Biochemist: An arginine juts from a helix at this site, near a strand and several greasy side chains. The target is a class I SAM-dependent methyltransferase from Gammaproteobacteria, possibly just one domain, and the binder is a 71-residue minibinder.

Target: MTHSVSPGNSSIADLVAALPEKYQPIFGHPEISDGSSRGCEDRLEVILDVVGHLRTALGRPIRVLDLGCAQGYFSLNLAARGAIVHGADFLDRNVAVCRALAEEQGFVAATFECARIEDIVGGWRLADMISSSG

Starting binder: DDDFIGKVILISPNGNKKIIDIDDDDFDFEDDEIIEVAVIDKDGDLIHIKSDDEEELKKVLKMILKELKKR

Structural biologist: That arginine is the target's R43. The binder's fourth strand pairs with the target strand from R63 to L67, and its helix lies against target I117, V121 and I130. Every structure and binding verdict here comes from computation, not experiment.

Biochemist: The first mutant has four binder strand swaps: I40->M, G44->L, I49->R and S51->I. I40 packs on target V50, G44 makes a backbone hydrogen bond with target R63, I49 contacts target L67, and S51 grazes target I117. Is the association less stable?

Structural biologist: Yes, it is predicted to be far less stable, so we keep the starting design. The pose shifts. L44 lies on target R63, L65 and I130, but M40 and R49 barely reach the target and I51 has no steady partner. Burying a charge at 49 or crowding 44 could be responsible.

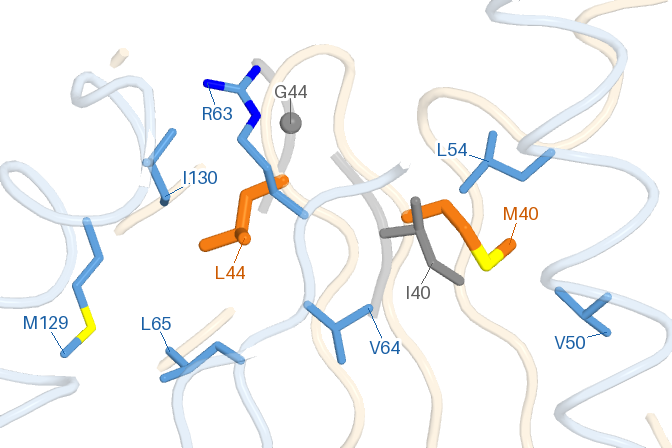
G44->L and I40->M near target V50, R63 and L65, with the old binder laid onto the new pose, old side chains gray, new ones orange and target residues blue. Dashes in these pictures mark polar contacts in a single prediction; the discussion ignores those that don't recur across predictions.

Biochemist: Binder D45, in the fourth strand, forms a salt bridge with target R63. What does D45->F do to engagement?

Structural biologist: Probably stronger engagement, and this becomes the running best. F45 packs against target R63, V64, L65, M129 and I130. Covering that largely nonpolar patch seems worth more than the salt bridge.

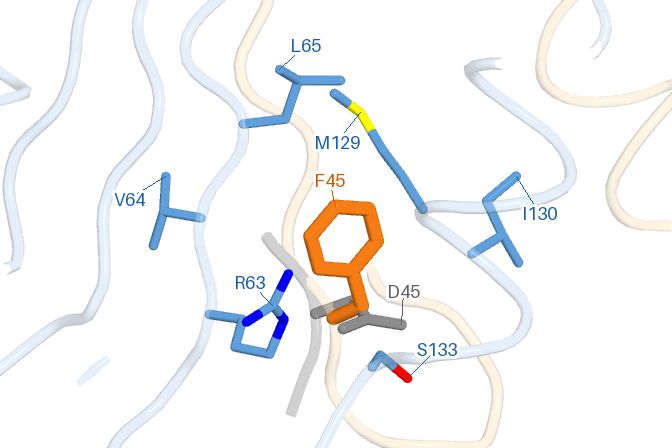
D45->F beside target R63, L65, M129 and I130.

Biochemist: Along that strand, take F45->E, I47->A, H48->W and K50->Y. F45 covers that patch, and binder I47 touches target L65 and L67. H48 hydrogen-bonds to target D66 and packs on F74, while K50 sits near target R43. Is binding impaired?

Structural biologist: No, predicted binding is left intact, and the running best stands. E45 forms salt bridges with target R60 and R63, A47 touches target W124, and W48 packs on target R43, I47 and F74. The backbone pairing survives. These contacts may offset losing the ring at 45.

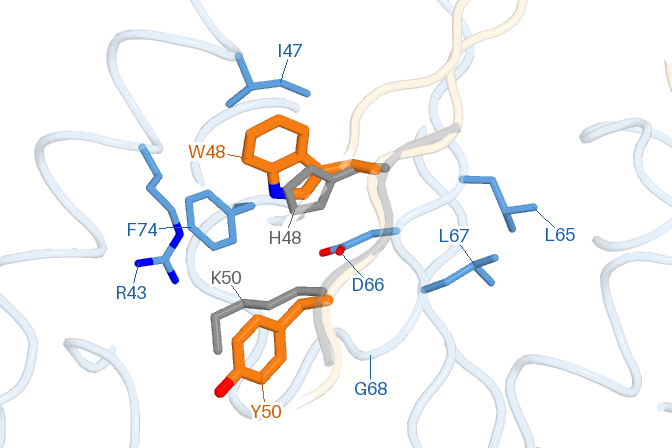
H48->W and K50->Y near target R43, L67 and F74.

Biochemist: Consider D43->E, L46->F, M63->S and E67->K. Loop residue D43 has a backbone hydrogen bond to target R60, and strand residue L46 touches target V64. In the helix, M63 meets target V121, and E67 meets target L126 and A127. Are these tolerated?

Structural biologist: No, much of the predicted affinity is lost. E43 keeps its bond, F46 adds target I47 and L78, and K67 adds target I130. But S63 has no steady contact, and F45 leaves target V64 and L65. Lost nonpolar packing is a plausible cause, though no single swap can be blamed.

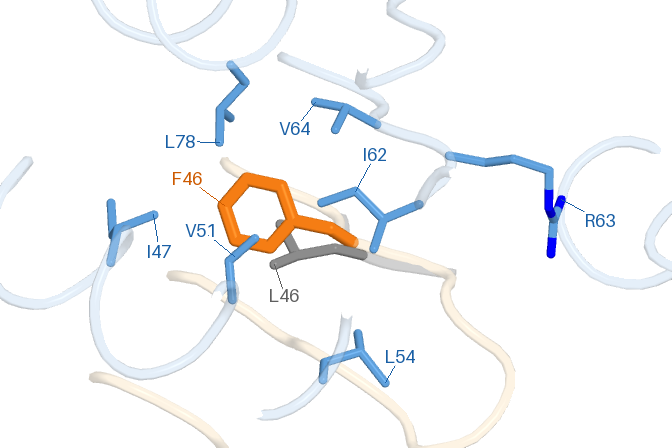
L46->F among target I47, V64 and L78.

Biochemist: The binder's terminal R71 only brushes target I130. Does R71->Q destabilize the complex?

Structural biologist: No, computed stability is about the same. Q71 rests on I130, probably too peripheral a contact to matter much.

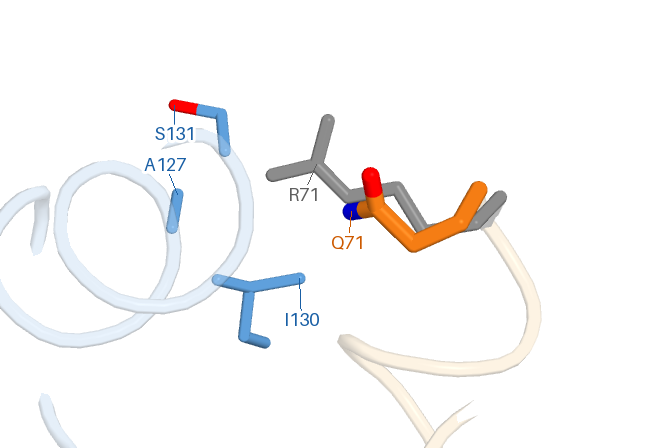
R71->Q near target A127 and I130.

Biochemist: Binder F45 spans target R63 through L65, plus M129 and I130. What do you expect from F45->Y?

Structural biologist: Probably no change in engagement. Y45 keeps those partners except M129, so either ring appears to cover the patch adequately.

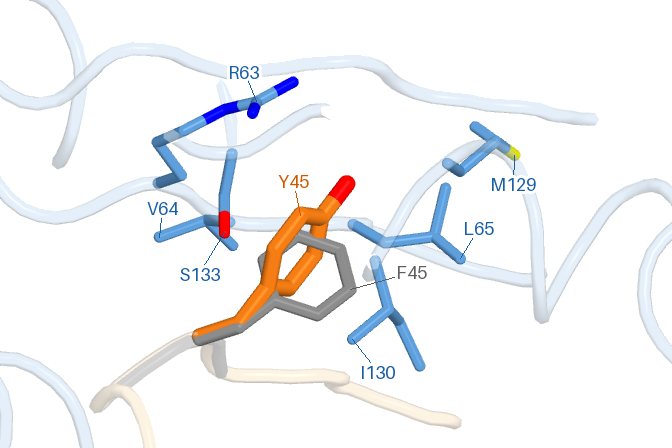
F45->Y beside target R63, L65 and I130.

Biochemist: S51, in the binder's fourth strand, has no steady partner in the running best. Does S51->N impair binding?

Structural biologist: No, modelled binding holds. N51 finds no partner either, as might be expected of a small polar exchange outside the contact surface.

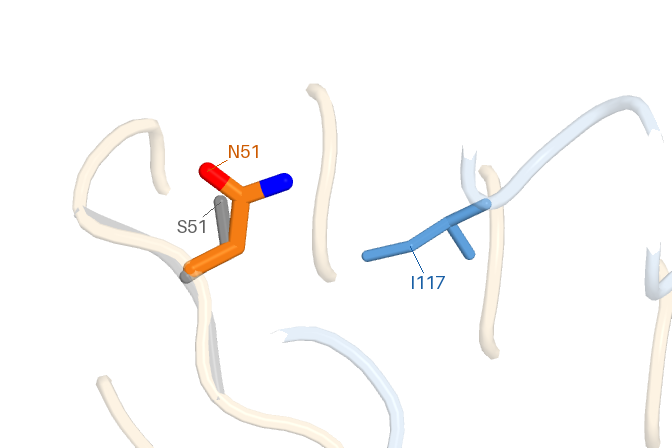
S51->N near target I117.

Biochemist: Now D3->L, F4->V, F45->Q and E67->V. In the binder's opening loop, D3 skims target H53, L54 and A57, and F4 packs on target V50 and H53. F45 covers its patch, and E67 touches target L126 and A127. Is affinity preserved?

Structural biologist: No, predicted affinity falls. L3 has no steady partner, V4 touches only target L54, and V67 only target L126. Q45 stays on target R63 and hydrogen-bonds to S133, but leaves the nonpolar patch. Removing both rings may explain the drop, though neither is isolated here.

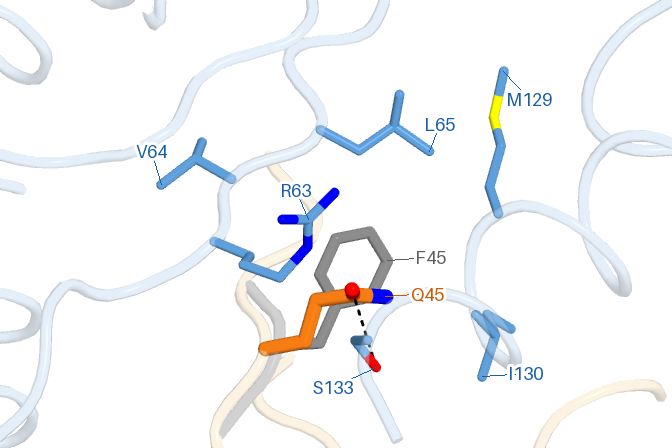
F45->Q near target R63, I130 and S133.

Biochemist: Binder L46 pairs through its backbone with target R63 and L65 and packs on V64. Does L46->F alone make the association less stable?

Structural biologist: No, predicted stability is much the same. F46 keeps the pairing and adds target I47, V50, V51 and L54. Meanwhile, binder I40 and F45 lose some contacts, so the larger ring may merely redistribute the packing.

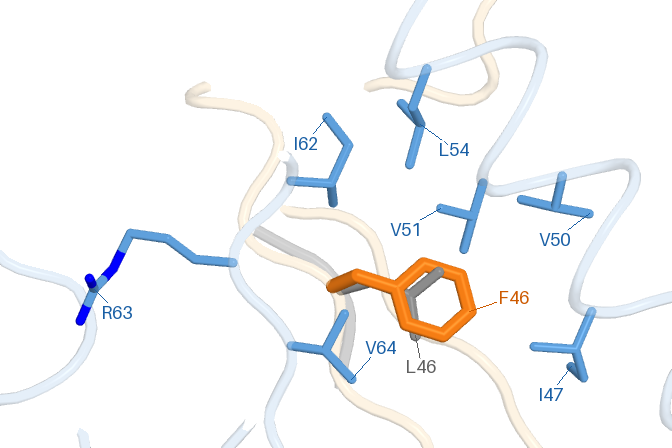
L46->F among target I47, V50, V51, L54 and V64.

Biochemist: V60, in the binder helix, packs on target I117 and V121. What follows from V60->R?

Structural biologist: Engagement probably stays level. R60 keeps target I117 and trades V121 for a salt bridge with target E118, apparently an even exchange.

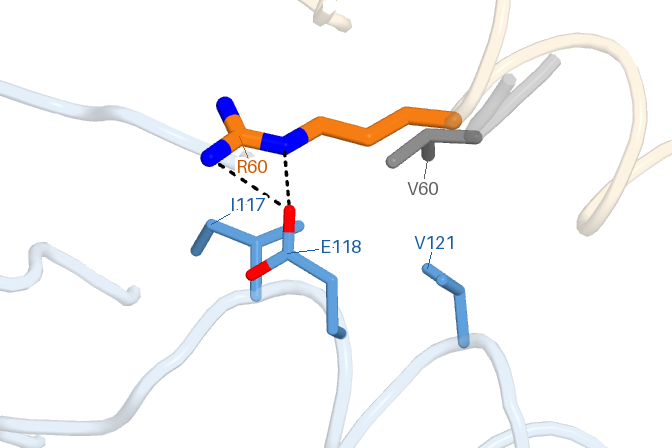
V60->R near target I117, E118 and V121.

Biochemist: Binder K50 pairs with the backbone of target L67 and puts its positive charge near target R43. Does K50->E harm binding?

Structural biologist: No, predicted binding is unchanged. E50 keeps the pairing and forms a salt bridge with R43. Water may screen the charges enough that reversing one gains little.

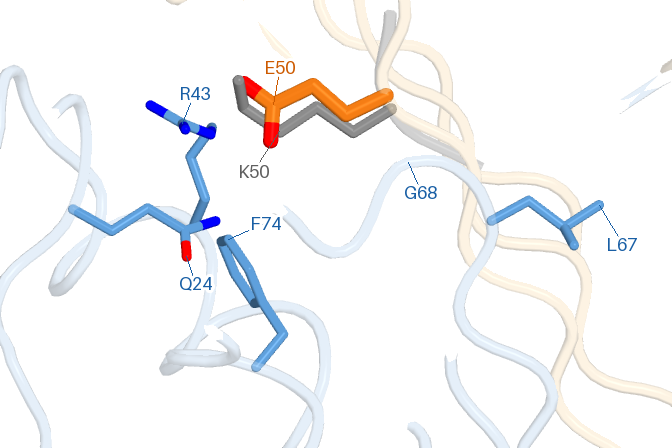
K50->E near target R43, L67 and F74.

Biochemist: Take D2->I, E36->Q, I64->V and R71->Q. D2 grazes target H53. E36, in the third strand, packs on target R43 and F74 and forms a salt bridge with R43. Helix residue I64 touches target V121 and L126, and R71 brushes target I130. Are these tolerated?

Structural biologist: Yes, and predicted affinity even improves, making this the running best. Q36 hydrogen-bonds to R43 and keeps its packing, I2 and V64 keep the old partners, and Q71 rests on I130. Binder F4, I11 and K50 gain contacts with target L54, V46 and F74, respectively. Packing may have settled better overall. R71->Q alone made no difference, and the other swaps can't be separated.

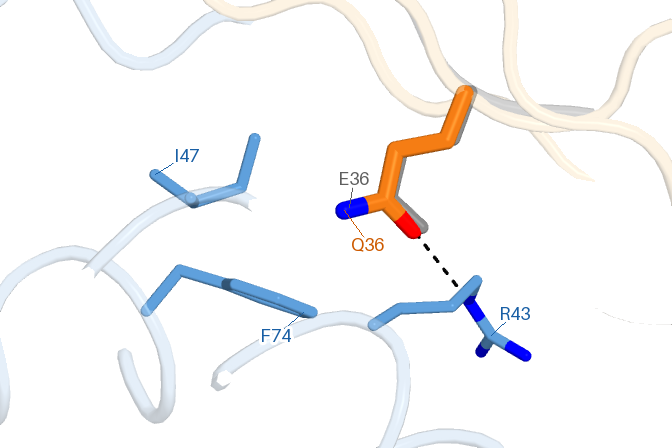
E36->Q beside target R43, I47 and F74.

Biochemist: From there, try I2->L, F4->L, Q36->I and F45->E. I2 grazes target H53, F4 covers target V50, H53 and L54, Q36 bonds to target R43, and F45 occupies its patch. Is the complex less stable?

Structural biologist: Yes, the prediction is a less stable complex. L2 reaches target A57 and L58, but L4 keeps only V50, and I36 loses the hydrogen bond. E45 forms a salt bridge with target R63 and bonds to S133 while leaving the nonpolar patch. An earlier mutant carrying E45 held level, so the loss probably depends on the combination.

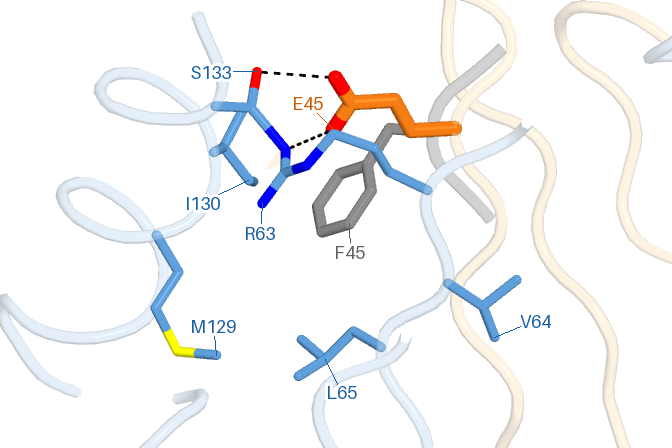
F45->E near target R63, I130 and S133.

Biochemist: With binder F4 lying on target V50, H53 and L54, what would F4->Y do?

Structural biologist: Probably nothing to engagement. Y4 keeps that packing and adds a hydrogen bond to target D49, which may only replace bonds to water.

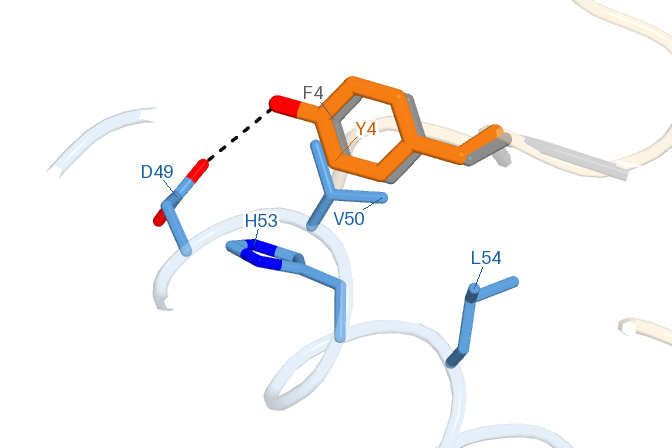
F4->Y beside target D49, V50, H53 and L54.

Biochemist: How about D1->H, F4->M, L46->F and L68->I? D1 has no steady partner, F4 lies on that target helix, L46 touches target V64, and helix residue L68 meets target I130. Does binding suffer?

Structural biologist: No, it is predicted to stay intact. H1 reaches target H53, and F46 adds target I47, V50 and V51, while M4 keeps only V50 and I68 barely meets I130. Gains and losses may cancel, so a ring at 4 doesn't look essential.

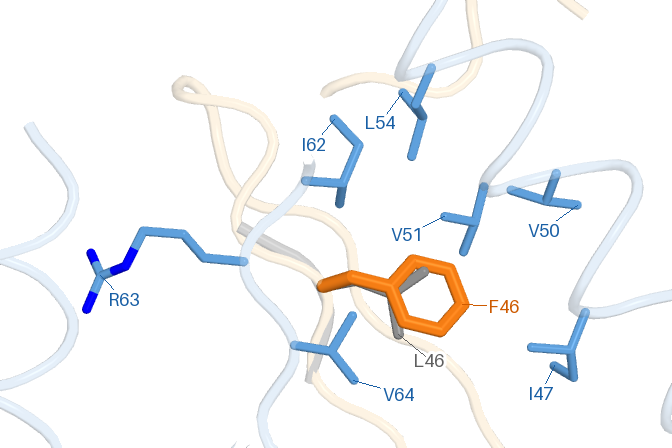
L46->F near target I47, V50, V51 and V64.

Biochemist: Binder loop residue P13 makes no lasting target contact. Is P13->K tolerated?

Structural biologist: Yes, with predicted affinity unchanged. K13 makes a backbone hydrogen bond to target R43, but the binder helix loses contacts with target I117 and E118, perhaps offsetting it.

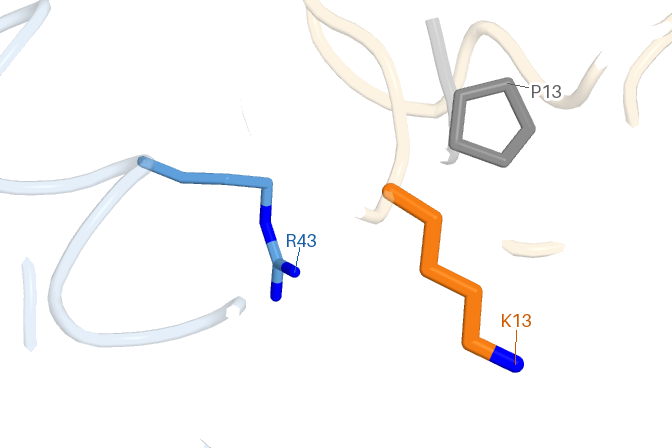
P13->K near target R43.

Biochemist: Binder D43 has that backbone hydrogen bond to target R60. Does D43->E alone destabilize the association?

Structural biologist: No, modelled stability is about the same. E43 keeps the bond and the charge. Like L46->F, it is neutral alone, which points toward M63->S, E67->K or the combination for that earlier large loss.

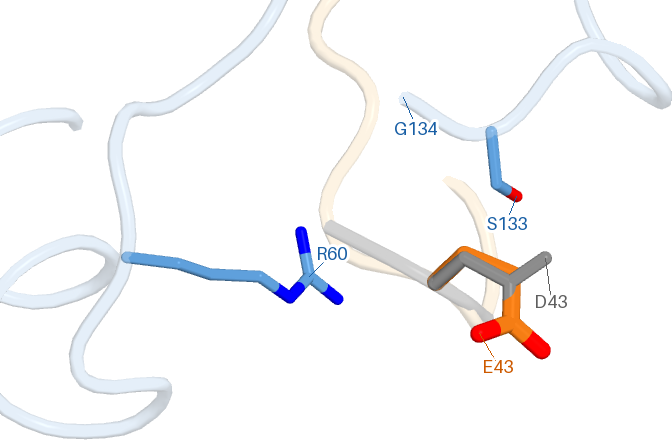
D43->E near target R60, S133 and G134.

Biochemist: I5, in the binder's opening loop, packs on target L54 and L58. What is your prediction for I5->F?

Structural biologist: Probably unchanged engagement. F5 adds target A57, while binder F4 loses target L54. The two neighbours may be competing for the same surface.

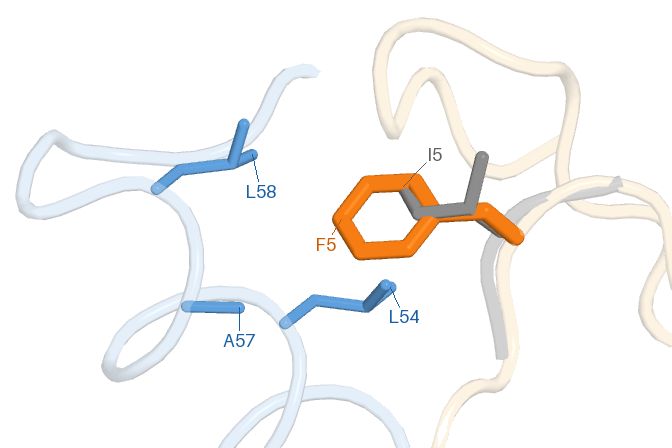
I5->F beside target L54, A57 and L58.

Biochemist: K58, in the binder helix, has no steady target partner. Does K58->E impair binding?

Structural biologist: No, computed binding stays level. E58 has no partner either. Neighbouring K59 loses its salt bridge with target E118, which suggests that pair contributes little.

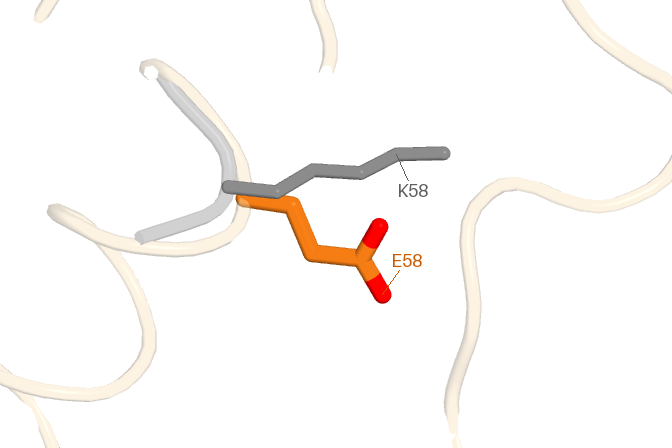
K58->E, with no target residue close enough to be drawn.

Biochemist: Which design comes out best overall?

Structural biologist: The one carrying D45->F together with D2->I, E36->Q, I64->V and R71->Q. It is predicted to bind far better than the start, with a confidently modelled interface.

Final binder: DIDFIGKVILISPNGNKKIIDIDDDDFDFEDDEIIQVAVIDKDGFLIHIKSDDEEELKKVLKMVLKELKKQ

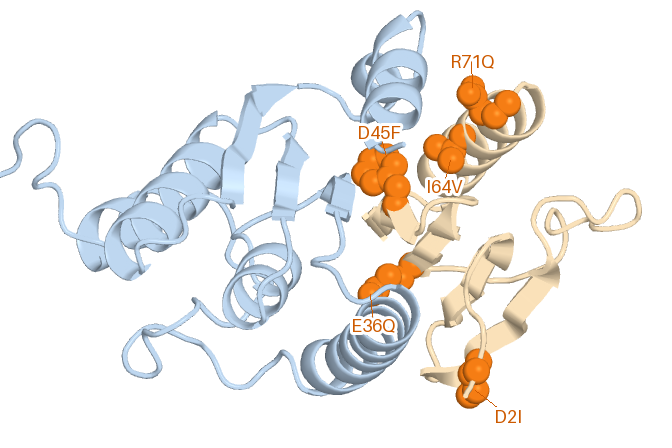
The whole final complex, with the target pale blue, the binder pale orange and side chains that differ from the start as orange spheres.

Biochemist: So what does this target want from a binder?

Structural biologist: The predictions favor a strand whose positions 46, 48 and 50 pair with the backbone of target R63, L65 and L67. The clearest side-chain preference is at binder 45, where phenylalanine or tyrosine covers target L65 and I130. Leucine or phenylalanine suits 46.

Around that strand, the best design places nonpolar residues at 4, 5, 9, 11 and 40 against the target helix bearing V46, V50 and L54. Those at 60, 63, 64 and 68 meet target V121, L126 and I130, although 60 also accepts arginine. Glutamine at 36 fits against target R43 and F74, but its own contribution is unknown.

Extra salt bridges or peripheral hydrogen bonds bring no predicted gain by themselves. The combinations to avoid, on these predictions, include those that remove both rings at 4 and 45, shrink 63 while reversing the charge at 67, or add bulk at 44 alongside a charge at 49.